# Engineering a nanobody against a DUF3846 protein

The target is a DUF3846 domain-containing protein from Ammoniphilus.

Target sequence: MIKIMLKLPGQEQADPREVKSVQDLEKLMEGEFELTEDDQLPGIYILVNEEARGVKAHNFTIQSEGAHDWVYGPSVMLAMQDDQATSLTEQQIEQIHAYFASARMYK

Starting nanobody, numbered sequentially along the chain: QVQLQESGGGLVQPGGSLRLSCAASGSTGRIYQAGWYRQPPGKQREWVATISRSGRTKYADSVKGRFAISRDNAKNTVYLQMNDLKPEDTAVYYCNAFAGFSISWGQGTQVTVSS

All structures and binding changes described here come from computer prediction, not from laboratory measurement.

## Y32->A/R53->G/F101->L/I103->L

With Y32->A/R53->G/F101->L/I103->L, computed binding goes down. In CDR1, binder Y32 lies against target V22, E26, E32 and F33, hydrogen bonding to E26 and the F33 backbone; alanine reaches only F33. In CDR2, glycine gives up the salt bridge from binder R53 to target E26.

In CDR3, both leucines keep their backbone hydrogen bonds, but L101 loses its packing on target V19 and V22, and L103 on target Y45 and M80. Binder R30 gains salt bridges, which apparently cannot offset losses in all three loops. The starting nanobody remains the working design.

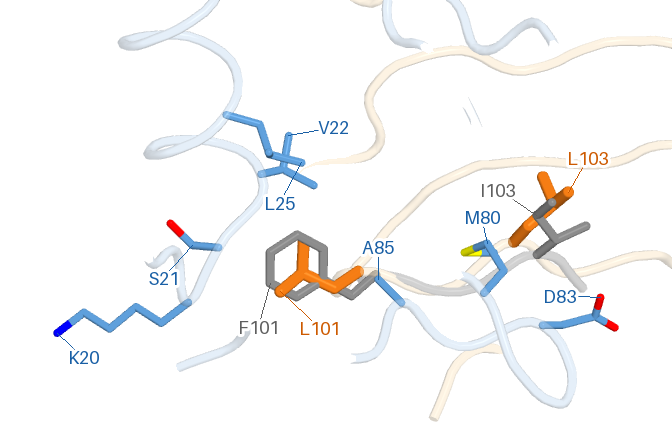
F101->L/I103->L near target V22, L25, M80 and D83, with old side chains in gray, new ones in orange and target residues in blue. The close-ups each come from a single predicted structure, whose polar contacts are dashed; the text goes by what most predictions agree on, which may be fewer bonds.

## Y32->T/R53->Y

The Y32->T/R53->Y mutant is a poorer predicted binder. Threonine only grazes the target surface that the tyrosine ring covers. Binder Y53 keeps a backbone hydrogen bond to target E32 but has no charge to pair with E26. Both original side chains engage target E26, and although binder R30 steps in, the exchange seems unfavorable. Neither edit is kept.

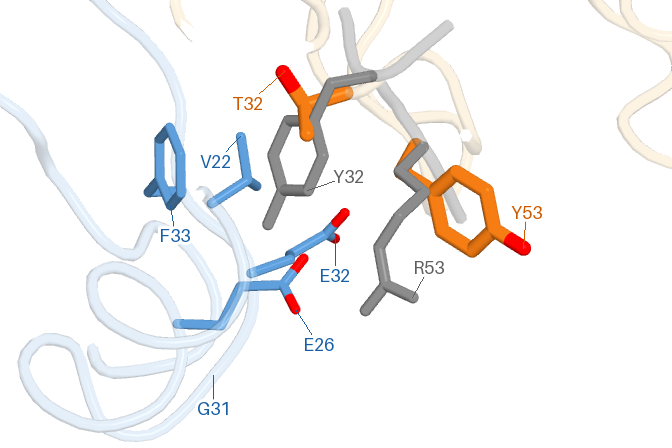
Y32->T/R53->Y beside target V22, E26, E32 and F33.

## Y32->R/S52->A

Predicted affinity decreases with Y32->R/S52->A. Arginine looks suited to this acidic surface, and binder R32 does form a salt bridge with target E26, but it lacks tyrosine's hydrogen bond to the target F33 backbone. In CDR2, A52 rests on target E34 and has no hydroxyl to offer E32. Binder R53 gains a salt bridge to target E32, while it and S54 lose their hydrogen bonds there. New charge pairs may not repay a disrupted hydrogen bond network, and the mutant is dropped.

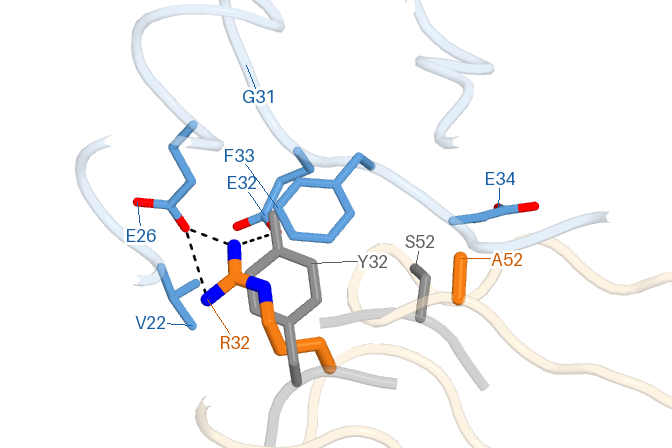
Y32->R/S52->A with target E26, E32, F33 and E34.

## F101->Y/I103->W

F101->Y/I103->W sends computed binding sharply down. In the working design, F101 sits among target I2, V19, V22, L25 and A85, while I103 lies against target Y45, M80 and D83. The mutant cannot be placed on the target with confidence, so its contacts are unknown. An added hydroxyl and a bulky indole could crowd these largely nonpolar sites, but that is conjecture. Both edits are discarded.

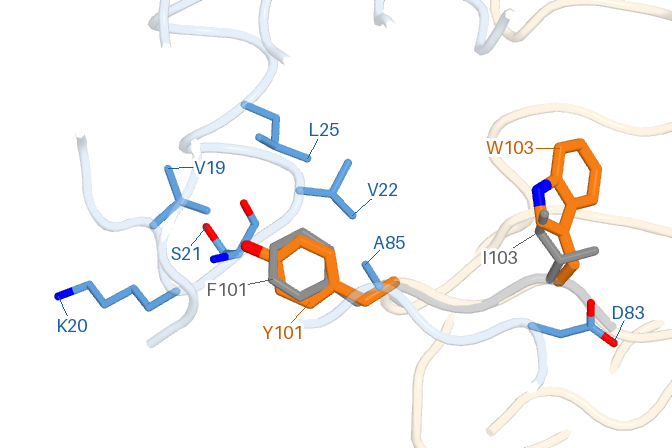
F101->Y/I103->W with target V19, V22, L25, D83 and A85.

## F101->M

F101->M alone makes a better predicted binder. Methionine keeps the packing against target I2, S21, V22, L25 and A85, along with the backbone hydrogen bond to A85, and lets go of V19 and K20. No added contact explains the gain. A flexible, unbranched side chain may simply fit this hydrophobic pocket more comfortably than a rigid ring. This mutant becomes the working design.

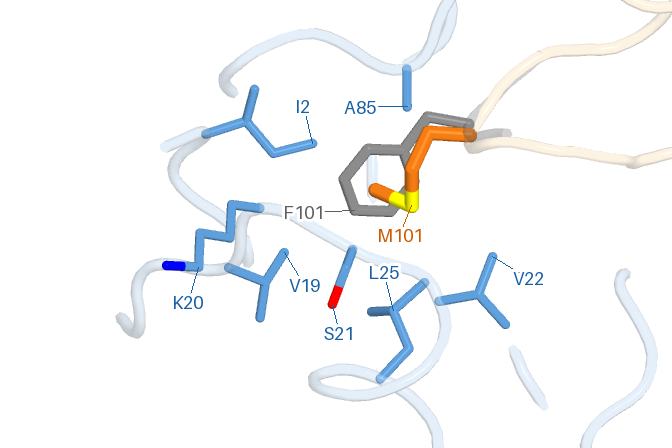
F101->M among target I2, S21, V22, L25 and A85.

## S54->R/F98->I

Predicted affinity decreases greatly for S54->R/F98->I. Binder R54 trades the serine's hydrogen bonds with target E32 for a salt bridge to E51. In CDR3, F98 spans target F33, L35 and M80, whereas the shorter isoleucine reaches only L35. Binder I103 also loses contact with target Y45. Thinner hydrophobic packing is a plausible cause, though the two edits cannot be judged separately. The working design is unchanged.

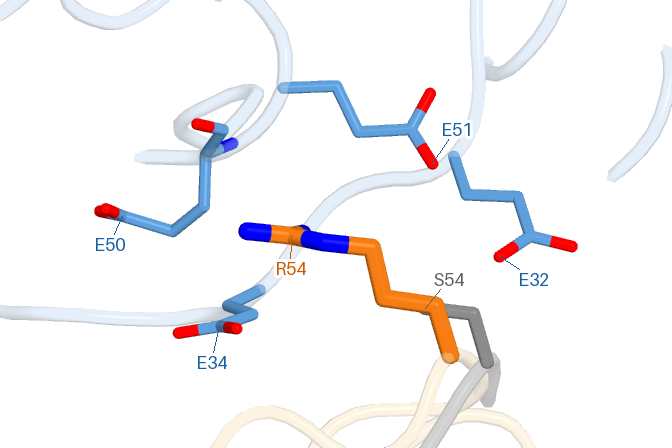
S54->R near target E32, E34, E50 and E51.

## R53->S

Computed binding goes down when R53->S is made on its own. Serine can hydrogen bond to target E32, but the arginine's salt bridge to E26 disappears, and binder S52 and S54 each lose a hydrogen bond to target E32. The long, positive side chain probably both complements the acidic surface and helps position CDR2. Arginine stays.

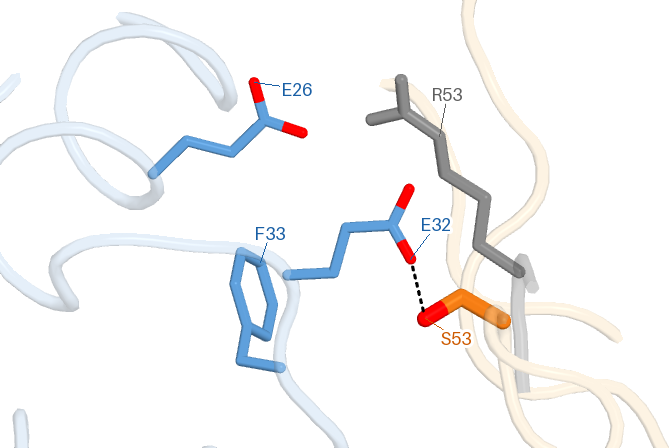
R53->S beside target E26, E32 and F33.

## Y32->T

The single edit Y32->T gives a poorer predicted binder. Threonine touches target V22 but leaves E26, E32 and F33 behind, forfeiting tyrosine's hydrogen bonds as well. Tested in isolation, it suggests that a short side chain cannot span this stretch of the target. The working design retains Y32.

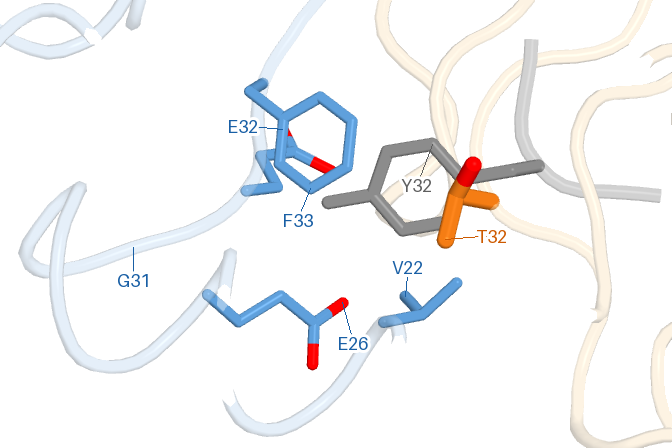
Y32->T with target V22, E26, E32 and F33.

## Y32->R/S54->P/R56->Y/I103->N

A large decrease in predicted affinity follows Y32->R/S54->P/R56->Y/I103->N. Binder R32 again pairs with target E26, but CDR2 loses much of its polar attachment. Proline has neither a hydroxyl nor a backbone NH to donate, and the hydrogen bonds from position 54 to target E32 vanish. Binder Y56 still touches target E50 but cannot reproduce the arginine's salt bridge to E34.

In CDR3, polar N103 keeps its backbone bond to target D83 while abandoning Y45 and M80. Any of these losses could contribute, and none of the edits is carried forward.

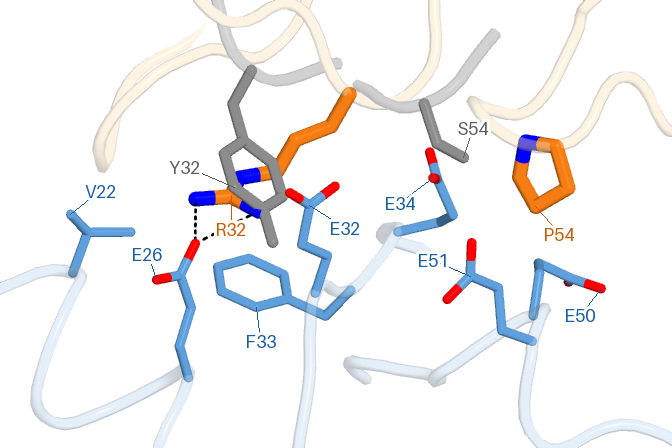
Y32->R/S54->P with target E26, E32, F33, E34 and E50.

## G29->Y/Q33->N

With G29->Y/Q33->N, predicted affinity increases. Both positions lie in CDR1. Binder G29 has no lasting contact, whereas tyrosine reaches target V22, which binder Y32 now releases along with its hydrogen bond to the target F33 backbone. The shorter N33 preserves glutamine's hydrogen bond to the target L35 backbone and packs against L35 instead of E34.

Binder R30 also gains salt bridges to target E26 and E32. The loop seems to settle into a more favorable arrangement, though neither edit can be credited alone. Both enter the working design.

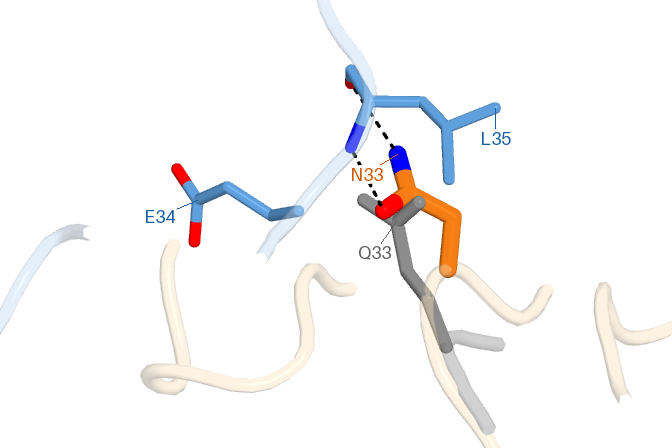
Q33->N beside target E34 and L35.

## Y32->M

Y32->M lowers computed binding. Methionine keeps contact with target F33, but loses the packing on E32 and cannot replace tyrosine's hydrogen bond to E26. Binder F98 loses target F33, while binder R53 and S54 form backbone hydrogen bonds to target E34. In this setting methionine appears to cover less of the site than the ring does, and it is not adopted.

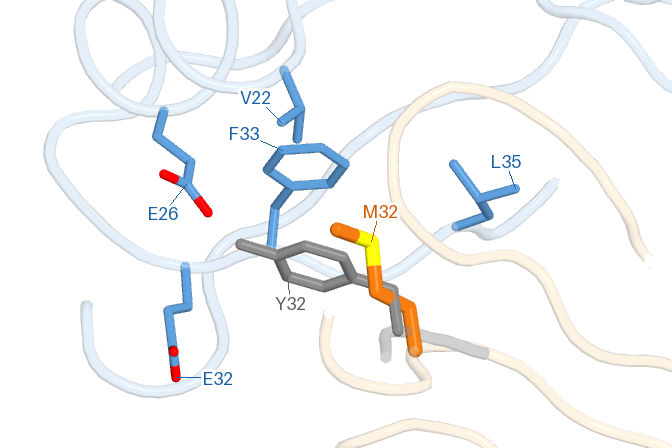
Y32->M near target E26, E32 and F33.

## Y32->M/I103->L

Y32->M/I103->L is also a poorer predicted binder than the working design. Binder M32 again rests only on target F33, and binder R30 loses its salt bridge to target E26. Leucine at 103 holds on to target D83, including the backbone hydrogen bond, but lacks isoleucine's contact with M80. Nothing here appears to make up for the missing tyrosine, so the pair is set aside.

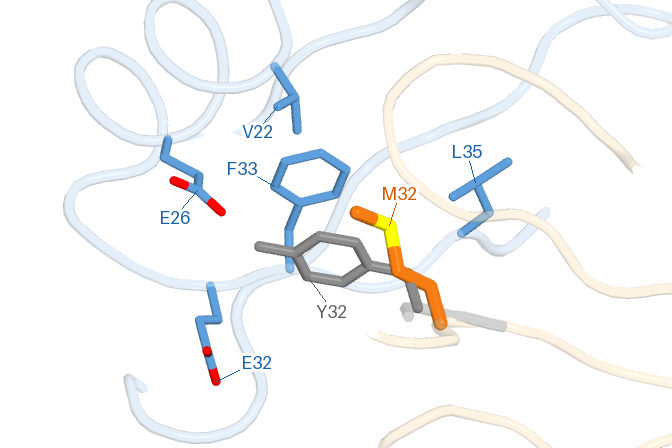
Y32->M with target V22, E26, E32, F33 and L35.

## Y32->W/R53->N/R56->A/S102->G

Computed binding goes far down with Y32->W/R53->N/R56->A/S102->G. Tryptophan covers target V22, E26, E32 and F33, though without the hydrogen bond to E26. Binder N53 replaces a salt bridge to target E32 with a hydrogen bond, and G102 only brushes target Q84, on which serine rests.

Alanine at 56 makes no stable contact, whereas binder R56 pairs with target E34, E50 and D69, despite lying near the target's own R53. Removing two positive charges from an acidic interface is a likely cost, although it is not isolated here. The working design stands.

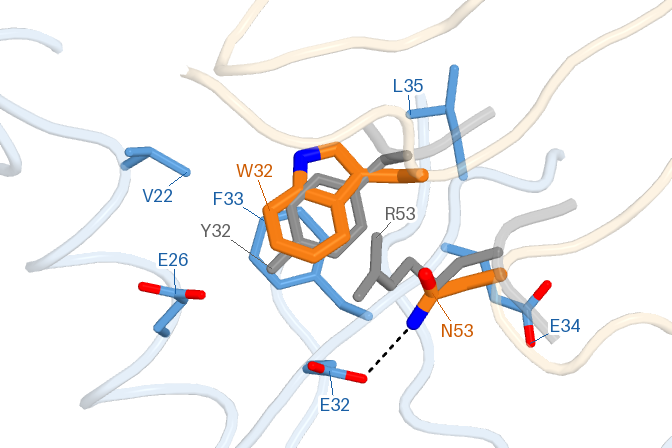
Y32->W/R53->N with target V22, E26, E32, F33 and E34.

## Y32->M/A34->M/S54->N/I103->L

The Y32->M/A34->M/S54->N/I103->L mutant is a better predicted binder. M32 gives up the hydrogen bond to target E26 but now lies along E32, F33 and E34. Binder L103 reaches target L35 as well as M80 and D83. Binder N54 hydrogen bonds to target E51, where serine bonds to E34, and binder N33 gains a backbone hydrogen bond to target E34. Like the alanine before it, binder M34 has no persistent target contact.

Y32->M/I103->L alone lowers computed binding, so the reversal depends on A34->M, S54->N or both. They may adjust the loops so that M32 and L103 pack more fully. All four edits join the working design.

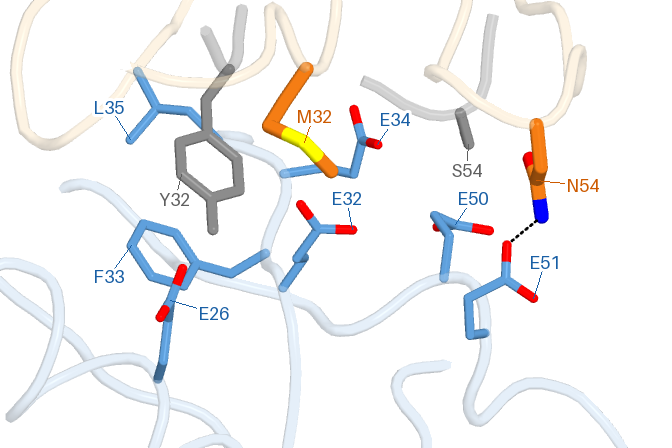
Y32->M/S54->N with target E32, F33, E34, E50 and E51.

## T28->K/M32->G/S102->A/L103->I

Predicted affinity decreases with T28->K/M32->G/S102->A/L103->I. Neither residue at binder position 28 holds a contact, and I103 touches the same target residues as leucine. The clearer changes lie elsewhere. Glycine at 32 loses the packing along target E32, F33 and E34, and alanine at 102 cannot make serine's hydrogen bond to target Q84. Binder N33 also loses its backbone bond to target E34. These losses probably account for the decline, and the edits are not retained.

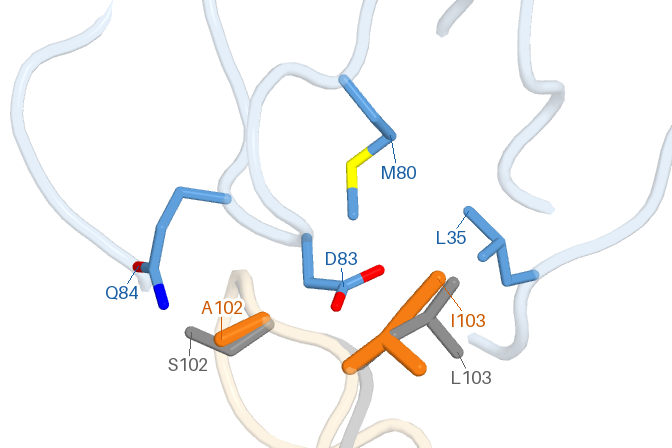
S102->A/L103->I near target L35, M80, D83 and Q84.

## Y29->L/S52->A/N54->A/G100->N

Y29->L/S52->A/N54->A/G100->N yields a much poorer predicted binder, and the nanobody shifts on the target. Binder L29 loses tyrosine's contact with target V22, and A52 scarcely reaches target E34. Binder A54 exchanges the hydrogen bond to target E51 for a backbone bond to E32. In CDR3, N100, like glycine, only skims the surface. Binder M32 and N33 also lose contacts with target E34. Because the whole pose moves, the decline cannot be traced to one edit. The working design is kept.

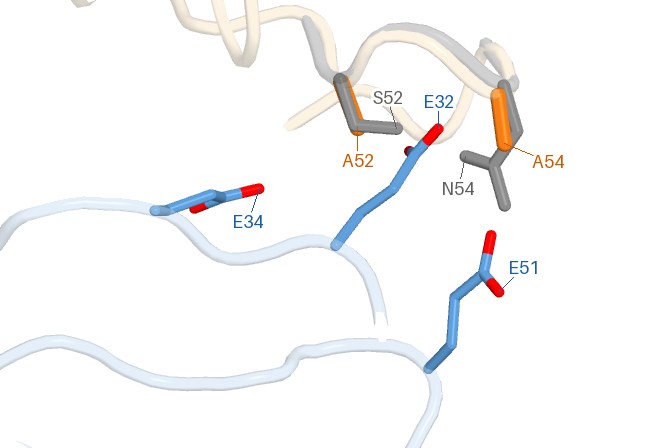
S52->A/N54->A near target E32, E34 and E51, with the old binder laid onto the new pose.

## The final design

The best design carries G29->Y/Y32->M/Q33->N/A34->M/S54->N/F101->M/I103->L. Its computed binding is far above that of the starting nanobody, and its interface is predicted with confidence.

Final sequence: QVQLQESGGGLVQPGGSLRLSCAASGSTYRIMNMGWYRQPPGKQREWVATISRNGRTKYADSVKGRFAISRDNAKNTVYLQMNDLKPEDTAVYYCNAFAGMSLSWGQGTQVTVSS

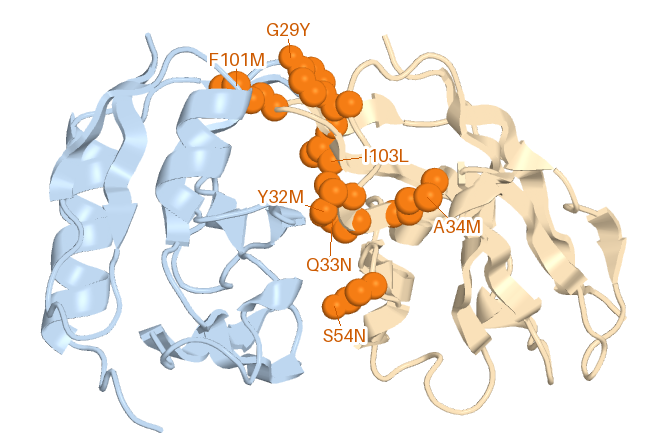
The whole final complex, with the target in pale blue, the binder in pale orange and side chains that differ from the start as orange spheres.

## What this target wants from a binder

The predictions favor hydrophobic side chains of the right shape in CDR3. Methionine is preferred to phenylalanine at binder position 101, in the pocket formed by target I2, V22, L25 and A85. Aromatic F98 covers target F33, L35 and L47, while leucine or isoleucine at 103 lies against target L35 and M80. Backbone hydrogen bonds to target D83 and A85, and a hydrogen bond from binder S102 to target Q84, complete this patch.

In CDR1, the favored arrangement places Y29 on target V22 and N33 against the backbone of target E34 and L35. Binder position 32 needs enough length to lie along target E32 and F33. Tyrosine serves well, and methionine is favored only alongside the other edits that accompany it in the final design.

Around this core, the acidic surface suits positive charges and hydrogen bond donors. Binder R30 pairs with target E32, R56 with target E50 and D69, and K58 with target D69, while binder N54 bonds to target E51. Binder R53 is also worth keeping, although its final contact is through the backbone.

The predictions argue against short residues at binder position 32 and against serine in place of binder R53. Combinations that strip charges or donors from CDR2, shrink F98, enlarge both 101 and 103, or make 103 polar also fare poorly. A new salt bridge is no assurance of better computed binding when packing or hydrogen bonds are lost with it.